# Nanobody substitutions against a bacterial UPF0033 domain-containing protein

Target, a bacterial UPF0033 domain-containing protein: MLQKVDARGVSCPLPVVMTKKAIENTKGEIEVLVDNATARENIIRLVKNLGLSAKVTNVDDEYIIHISR

Starting nanobody, numbered sequentially: QWQLVESGGGLVQAGGSLRLSCTASGFTVSDYDNAWYRQTAGNEREWVAFIFRDGMTFYAKSVKGRFTISRDNAKNTVYLQMNSLKPEDTAVYYCATVKPPSSSRFKIHWGQGTPVTVSS

A model of the two together, with the target as the first chain:
Amino acid sequence: MLQKVDARGVSCPLPVVMTKKAIENTKGEIEVLVDNATARENIIRLVKNLGLSAKVTNVDDEYIIHISR
Amino acid sequence: QWQLVESGGGLVQAGGSLRLSCTASGFTVSDYDNAWYRQTAGNEREWVAFIFRDGMTFYAKSVKGRFTISRDNAKNTVYLQMNSLKPEDTAVYYCATVKPPSSSRFKIHWGQGTPVTVSS
């Protein structure tokens, strides 16, 4: 099942912390919304460190990060 | 009950190094996520570094490559190694432990702070 995490308007390091908690509590795929490049980069690195896959879509200065196992 | 005590701050010349320590009592630091924040007068606390329970580390862009967060579980202590210090690193540095909230995303337990001054 797809879980959505909205981390827009949230200061670092919260987006990466929220994403890691979602990964730990969810068996399915995850979609994370962030509004800055720093959060995007931190989440991509988190996902790689956990051996998972990330696809990033840029929409109007926001980022949608799709995380799959 | 839970207590975090920072030490190791002080005055240092630009380009120098300091190591901050944060010793915990009432809980085990390795059971939680830990962080360092800093604060200048008139501003909100700014995140500096984060270490997850599993040991993964993340850094603010302004300190990446210069600062290292770590912990020594035997001493129940979290460290911040600060190298290549700049005047803009001048702040009060706070140790933080992230408590698992029941409904909020975070509940943060703060230390008292240790001042760091970097002169040019």

All structures and binding effects described here are computed predictions, not measurements.

## Trial 1: F52L/F58Y

The starting nanobody is the first template, the design to which substitutions are applied. In its CDR2, F52 touches target V16, V17 and K20, and F58 touches target V16, N42, R45 and L46. With F52L/F58Y, the binder is predicted to bind far less tightly. No reliable complex emerges to show why, and the template stays.

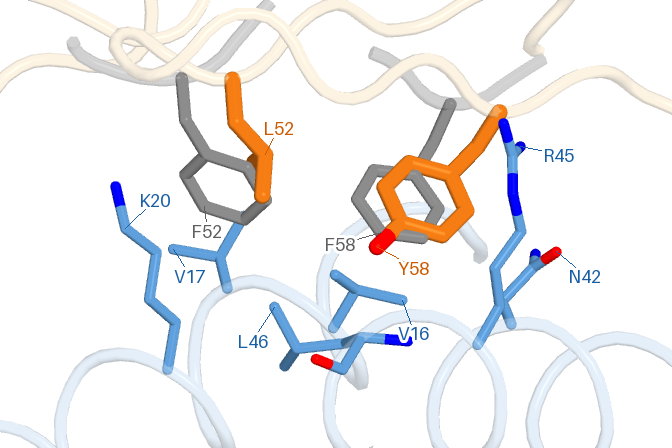
F52L/F58Y near target V16, K20 and R45, with old side chains gray, new ones orange and target residues blue. Dashes in these pictures mark polar contacts in a single prediction; the text follows the consensus of the predictions, so the two can differ.

## Trial 2: F58D/F106W

F58D makes the CDR2 ring an acid, and F106W enlarges a CDR3 ring lying on target L14 and V17. The predicted interaction suffers, and neither is kept. D58 forms a salt bridge with target R45 but loses V16, N42 and L46, while W106 adds target M18 and K21. The binder shifts, and the new contacts probably fail to repay the lost packing.

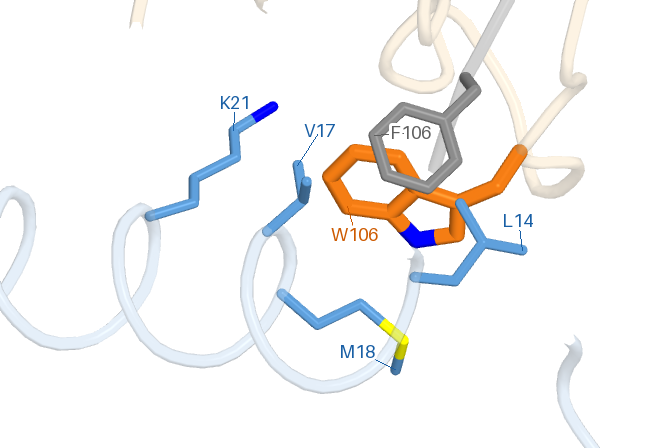
F106W beside target L14, V17, M18 and K21.

## Trial 3: D33F/F106Y

D33 in CDR1 has no stable target contact, and F106 meets target L14 and V17. For D33F/F106Y, the computed call is strongly unfavorable, so the template stands. Without a dependable structure, neither substitution can be singled out.

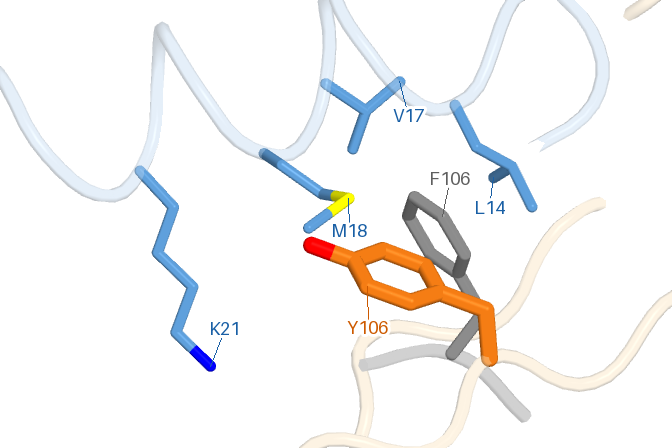
F106Y with target L14, V17, M18 and K21.

## Trial 4: P100L/S103I

Neither P100 nor S103, both in CDR3, steadily touches the target. The P100L/S103I variant is expected to gain affinity and becomes the template. L100 rests on target V17 and K21, with a backbone hydrogen bond to K21, and I103 meets target V5, K21 and A22. Although F106 loses target V17, the added nonpolar contact along the target helix likely outweighs this.

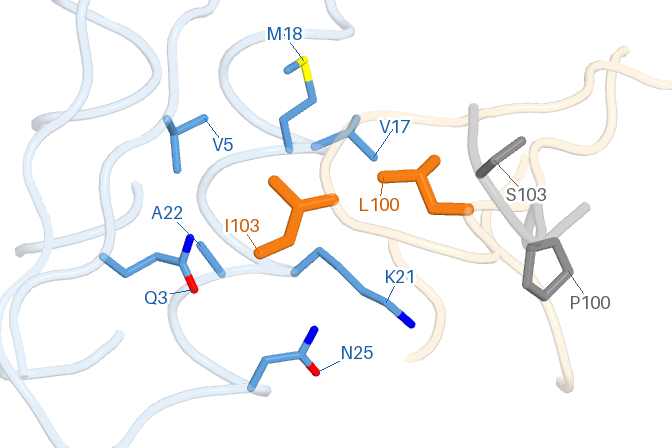
P100L/S103I near target V5, V17, K21 and A22, with the old binder overlaid on the new pose.

## Trial 5: F58N/F106Y

F58 lies against target V16, N42, R45 and L46, while F106 now touches only target L14. With F58N/F106Y, modelled binding is far weaker, and both are dropped. The pose is uncertain, but a small, polar asparagine plausibly cannot replace the ring's broad contact.

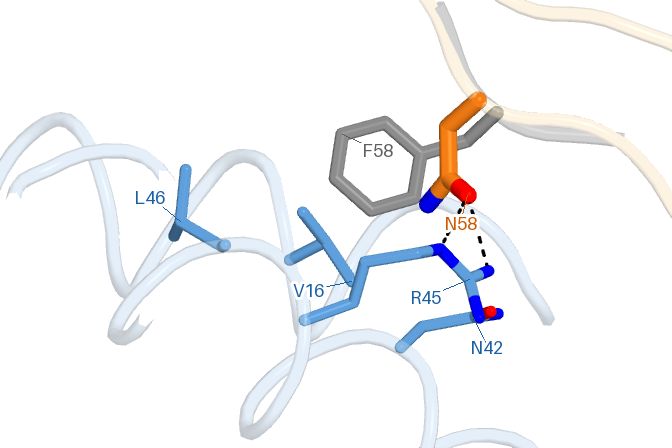
F58N among target V16, N42, R45 and L46.

## Trial 6: F52E/P101Y

F52 covers target V16, V17 and K20, and P101 in CDR3 grazes target K21. The predicted interaction with the F52E/P101Y variant suffers greatly, leaving the template unchanged. No trustworthy pose results. Burying a charge against two valines may be costly, even with a lysine nearby.

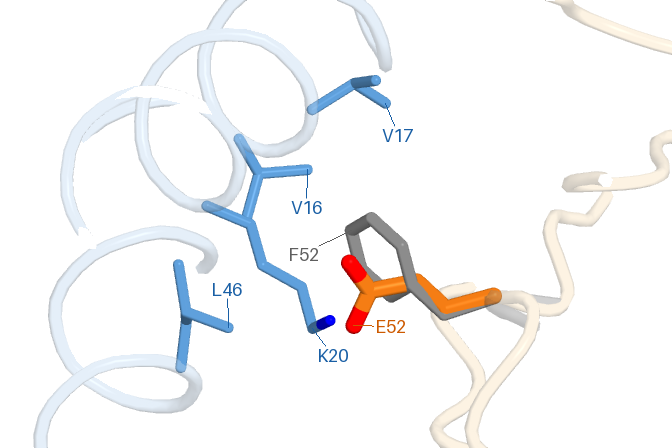
F52E, overlaid on the earlier pose, near target V16, V17 and K20.

## Trial 7: D54R/I103Y

D54 in CDR2 forms a salt bridge with target K20, and I103 contacts target V5, K21 and A22. The computed verdict on D54R/I103Y is strongly unfavorable, and the pair is discarded. R54 finds no steady partner. Y103 hydrogen-bonds to target Q3 but leaves V5, and L100 loses its backbone hydrogen bond. Reversing the charge opposite target K20 is a likely contributor.

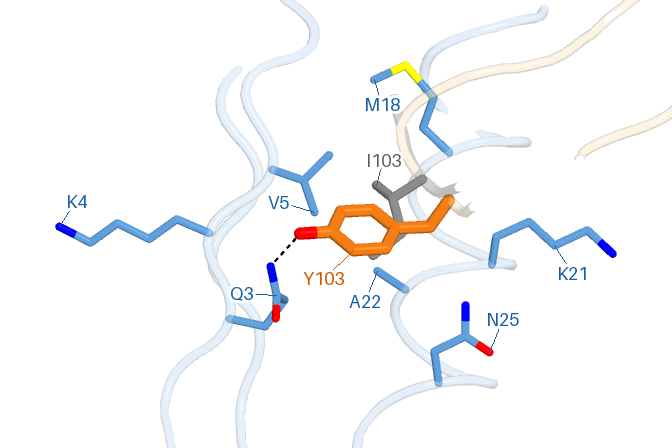
I103Y beside target Q3, V5, K21 and A22.

## Trial 8: M56K/I103Q

M56 in CDR2 touches target L46, N49 and L50, and I103 touches target V5, K21 and A22. The M56K/I103Q variant is expected to lose much affinity and is not kept. Its placement is unreliable, but both substitutions put polar groups at largely nonpolar contacts, which may explain the loss.

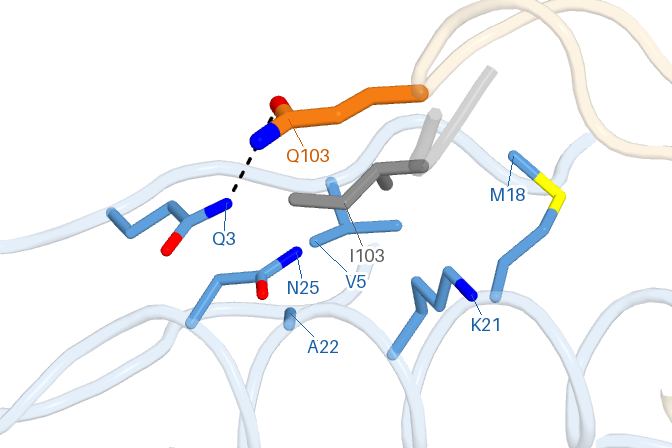
I103Q near target V5, K21 and A22.

## Trial 9: K99V/S104T

In CDR3, K99 has no lasting target contact and S104 only brushes target M18. With K99V/S104T, the binder is predicted to bind more tightly and becomes the template. The contacts are unchanged and do not explain the gain. Possibly the β-branched residues steady the loop, or removing a positive charge helps near the target's lysines.

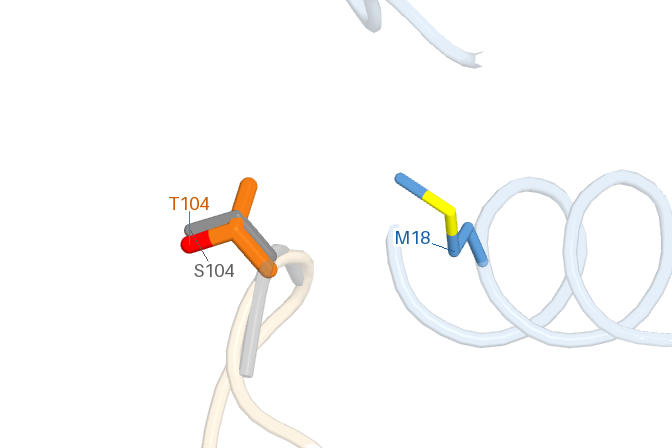
S104T next to target M18.

## Trial 10: F52L/F58Y

The pair from trial 1 is applied to the current template, where F52 touches target V16, V17 and K20, and F58 touches target V16, N42, R45 and L46. The modelled interaction again suffers greatly, and both phenylalanines stay. L52 retains only target K20, and Y58 loses target L46. Leucine seems too small to cover the valines, and the tyrosine hydroxyl may displace its ring.

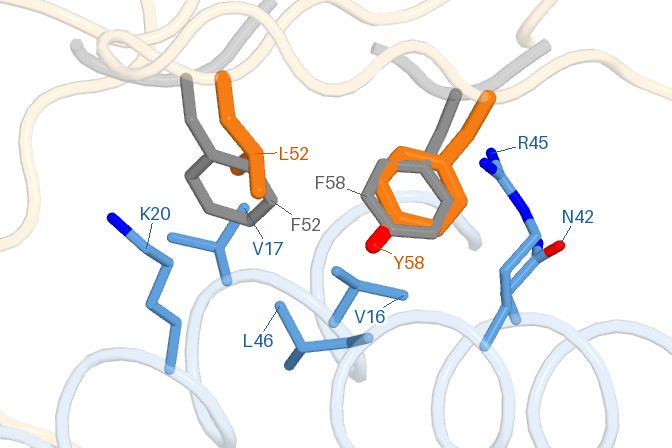
F52L/F58Y against target V16, V17, K20, N42, R45 and L46.

## Trial 11: D33L/F58H

D33 now grazes target V17, and F58 spans target V16, N42, R45 and L46. For D33L/F58H, the computed call is strongly unfavorable, so the template holds. No reliable complex is available, though histidine may be too small and polar to stand in for F58.

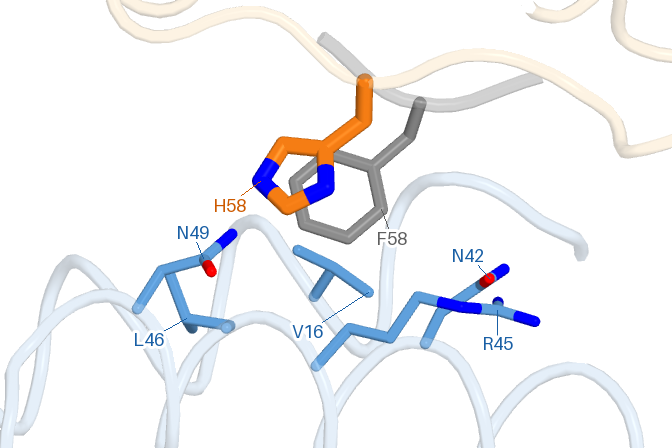
F58H among target V16, N42, R45 and L46.

## Trial 12: D33F/I103V

D33 lightly touches target V17, and I103 sits on target V5, K21 and A22. The D33F/I103V variant is predicted to lose much affinity and is set aside. Yet F33 packs against target V17, V103 keeps the same partners, F52 adds target L46, and binder R53 forms a salt bridge with target E24. These contacts do not account for the loss.

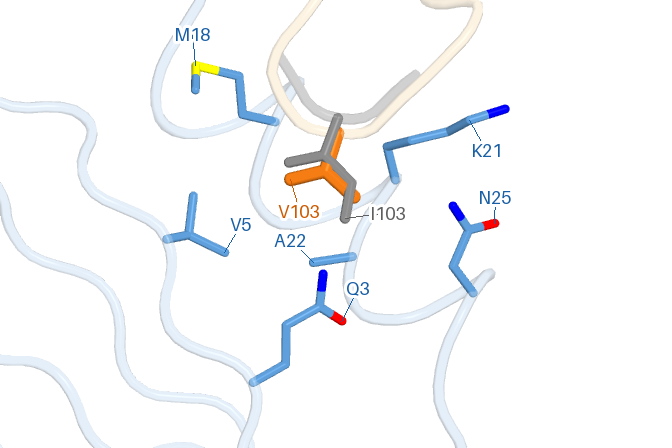
I103V beside target V5, K21 and A22.

## Trial 13: F50Q/P101W

F50 in CDR2 rests on target P13 and V17, while P101 skims target K21. With F50Q/P101W, predicted binding is far weaker, and neither carries forward. Q50 keeps only target P13, W101 remains marginal, and L100 loses its backbone hydrogen bond, although I103 adds target M18. Reduced nonpolar cover over target V17 probably contributes.

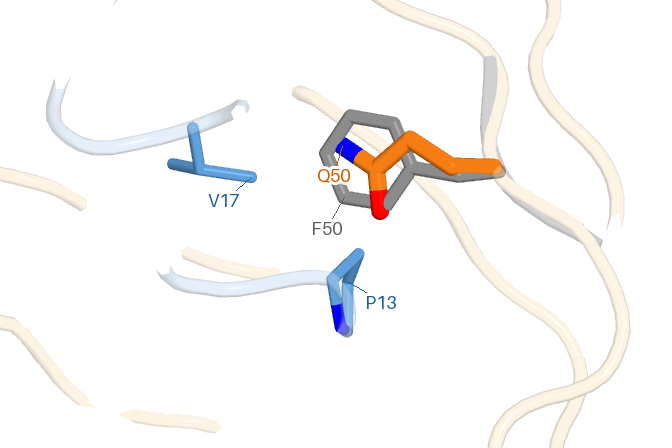
F50Q facing target P13 and V17.

## Trial 14: I103Y/F106I

I103 contacts target V5, K21 and A22, and F106 contacts target L14. The computed interaction with the I103Y/F106I variant suffers, so the template remains. Y103 hydrogen-bonds to target Q3 but gives up A22, and I106 touches target L14 and M18. Shape may matter more here than acquiring new partners.

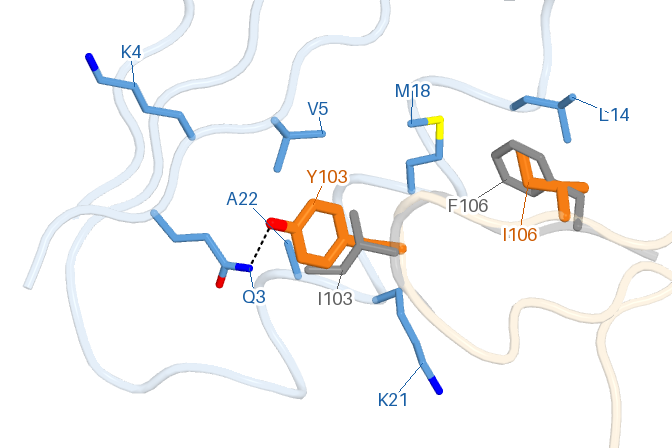
I103Y/F106I near target Q3, V5, L14, M18 and A22.

## Trial 15: D33E/L100I

D33 brushes target V17, while L100 lies across target V17, M18 and K21. The predicted effect of D33E/L100I is unfavorable, and the pair is dropped. E33 has no steady contact, and I100 keeps the backbone hydrogen bond but loses target M18. Branching closer to the backbone may cost it that reach.

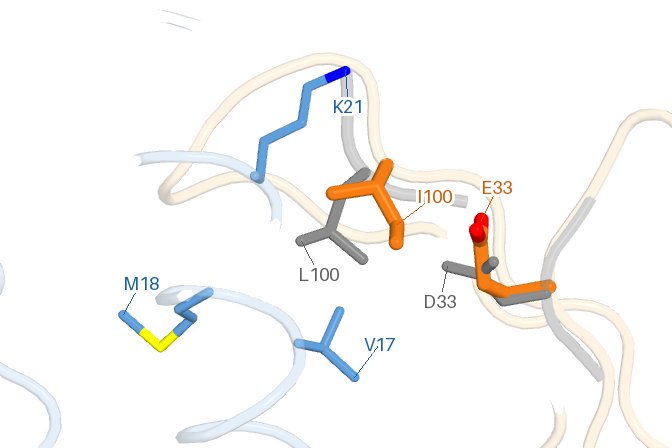
D33E/L100I with target V17, M18 and K21.

## Trial 16: V98I/F106Y

In CDR3, V98 scarcely reaches target L14, on which F106 rests. The V98I/F106Y variant is expected to gain affinity and becomes the template. I98 now packs against target L14, and Y106 covers target L14 and M18, probably enclosing this nonpolar patch more fully. The result suggests that the losses in trials 3 and 5 owe more to D33F and F58N than to F106Y, though the templates differ.

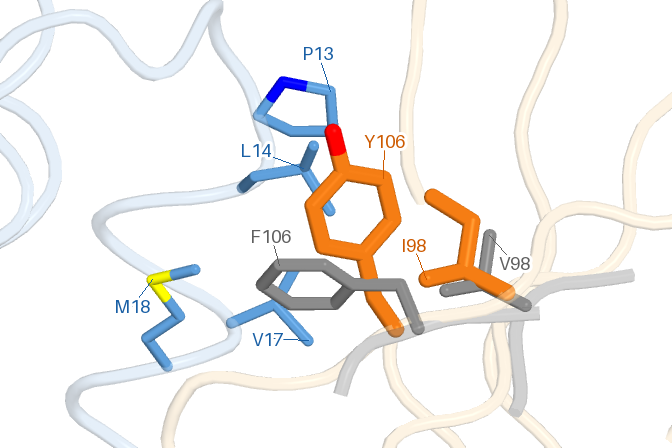
V98I/F106Y around target P13, L14, V17 and M18.

## Trial 17: F52Y/I98M

F52 touches target V16, V17 and K20, and I98 touches target L14. With F52Y/I98M, the binder is predicted to bind far less tightly, and the template is retained. Y52 hydrogen-bonds to the backbone of target V16 and contacts K20 and L46, but stops packing against either valine. M98 meets target P13 and L14. The hydrogen bond seems a poor trade for the valine contacts.

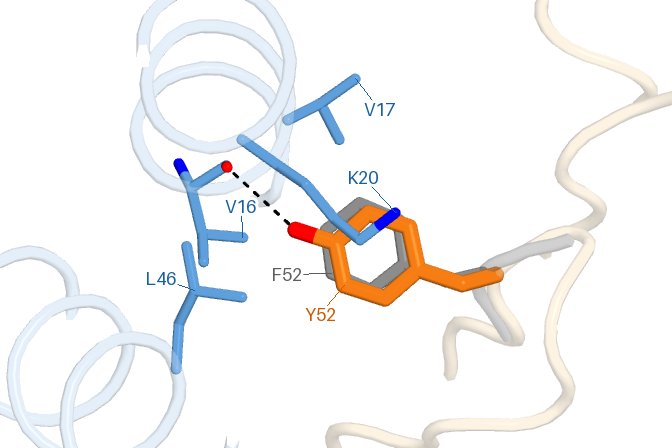
F52Y beside target V16, V17, K20 and L46.

## Trial 18: F50R/Y106T

F50 covers target P13 and V17, and Y106 covers target L14 and M18. The modelled interaction with the F50R/Y106T variant suffers greatly, and neither is kept. No dependable pose emerges, but a charge and a short polar side chain are probably poor replacements for rings on this nonpolar surface.

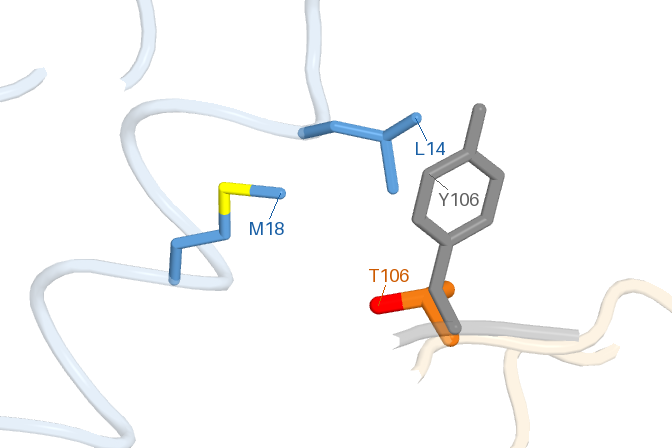
Y106T, overlaid on the earlier pose, near target L14 and M18.

## The final design and what the predictions favor

The best design is the trial 16 variant, carrying V98I/K99V/P100L/S103I/S104T/F106Y. It is predicted to bind far better than the start, and its interface is modelled with confidence.

Final sequence: QWQLVESGGGLVQAGGSLRLSCTASGFTVSDYDNAWYRQTAGNEREWVAFIFRDGMTFYAKSVKGRFTISRDNAKNTVYLQMNSLKPEDTAVYYCATIVLPSITRYKIHWGQGTPVTVSS

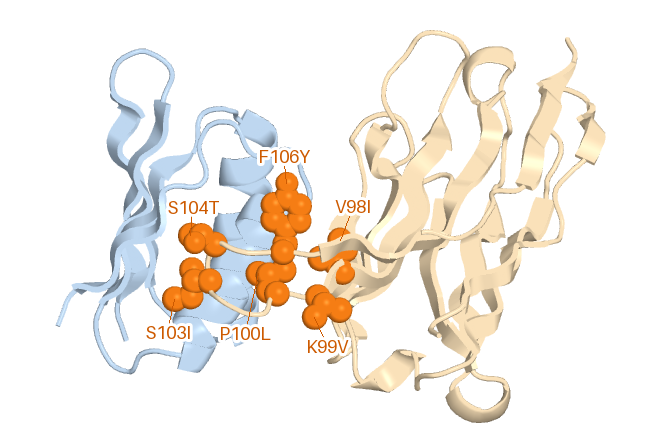
The final complex, with the target pale blue, the binder pale orange and the substituted side chains as orange spheres.

The predictions favor nonpolar cover over target P13, L14, V16, V17, M18 and L46. Because substitutions come in pairs, preferences at single positions are inferred. In CDR2, phenylalanine suits positions 50, 52 and 58, alongside M56 on target L46 and N49, an acidic D54 opposite target K20, and a backbone hydrogen bond from T57 to target R45. Framework W47 covers target C12 and P13.

In CDR3, the predictions favor I98 and Y106 around target L14, L100 across target V17, M18 and K21, and I103 between the target's V5 strand and its helix at K21 and A22. V99 and T104 help as a pair, with little direct contact.

They disfavor smaller or more polar replacements for the CDR2 phenylalanines, even tyrosine, and positive charges at binder positions 50, 54 and 56. Every variant replacing D33, L100 or I103 also fares worse. A new hydrogen bond or salt bridge is not expected to make up for lost nonpolar packing.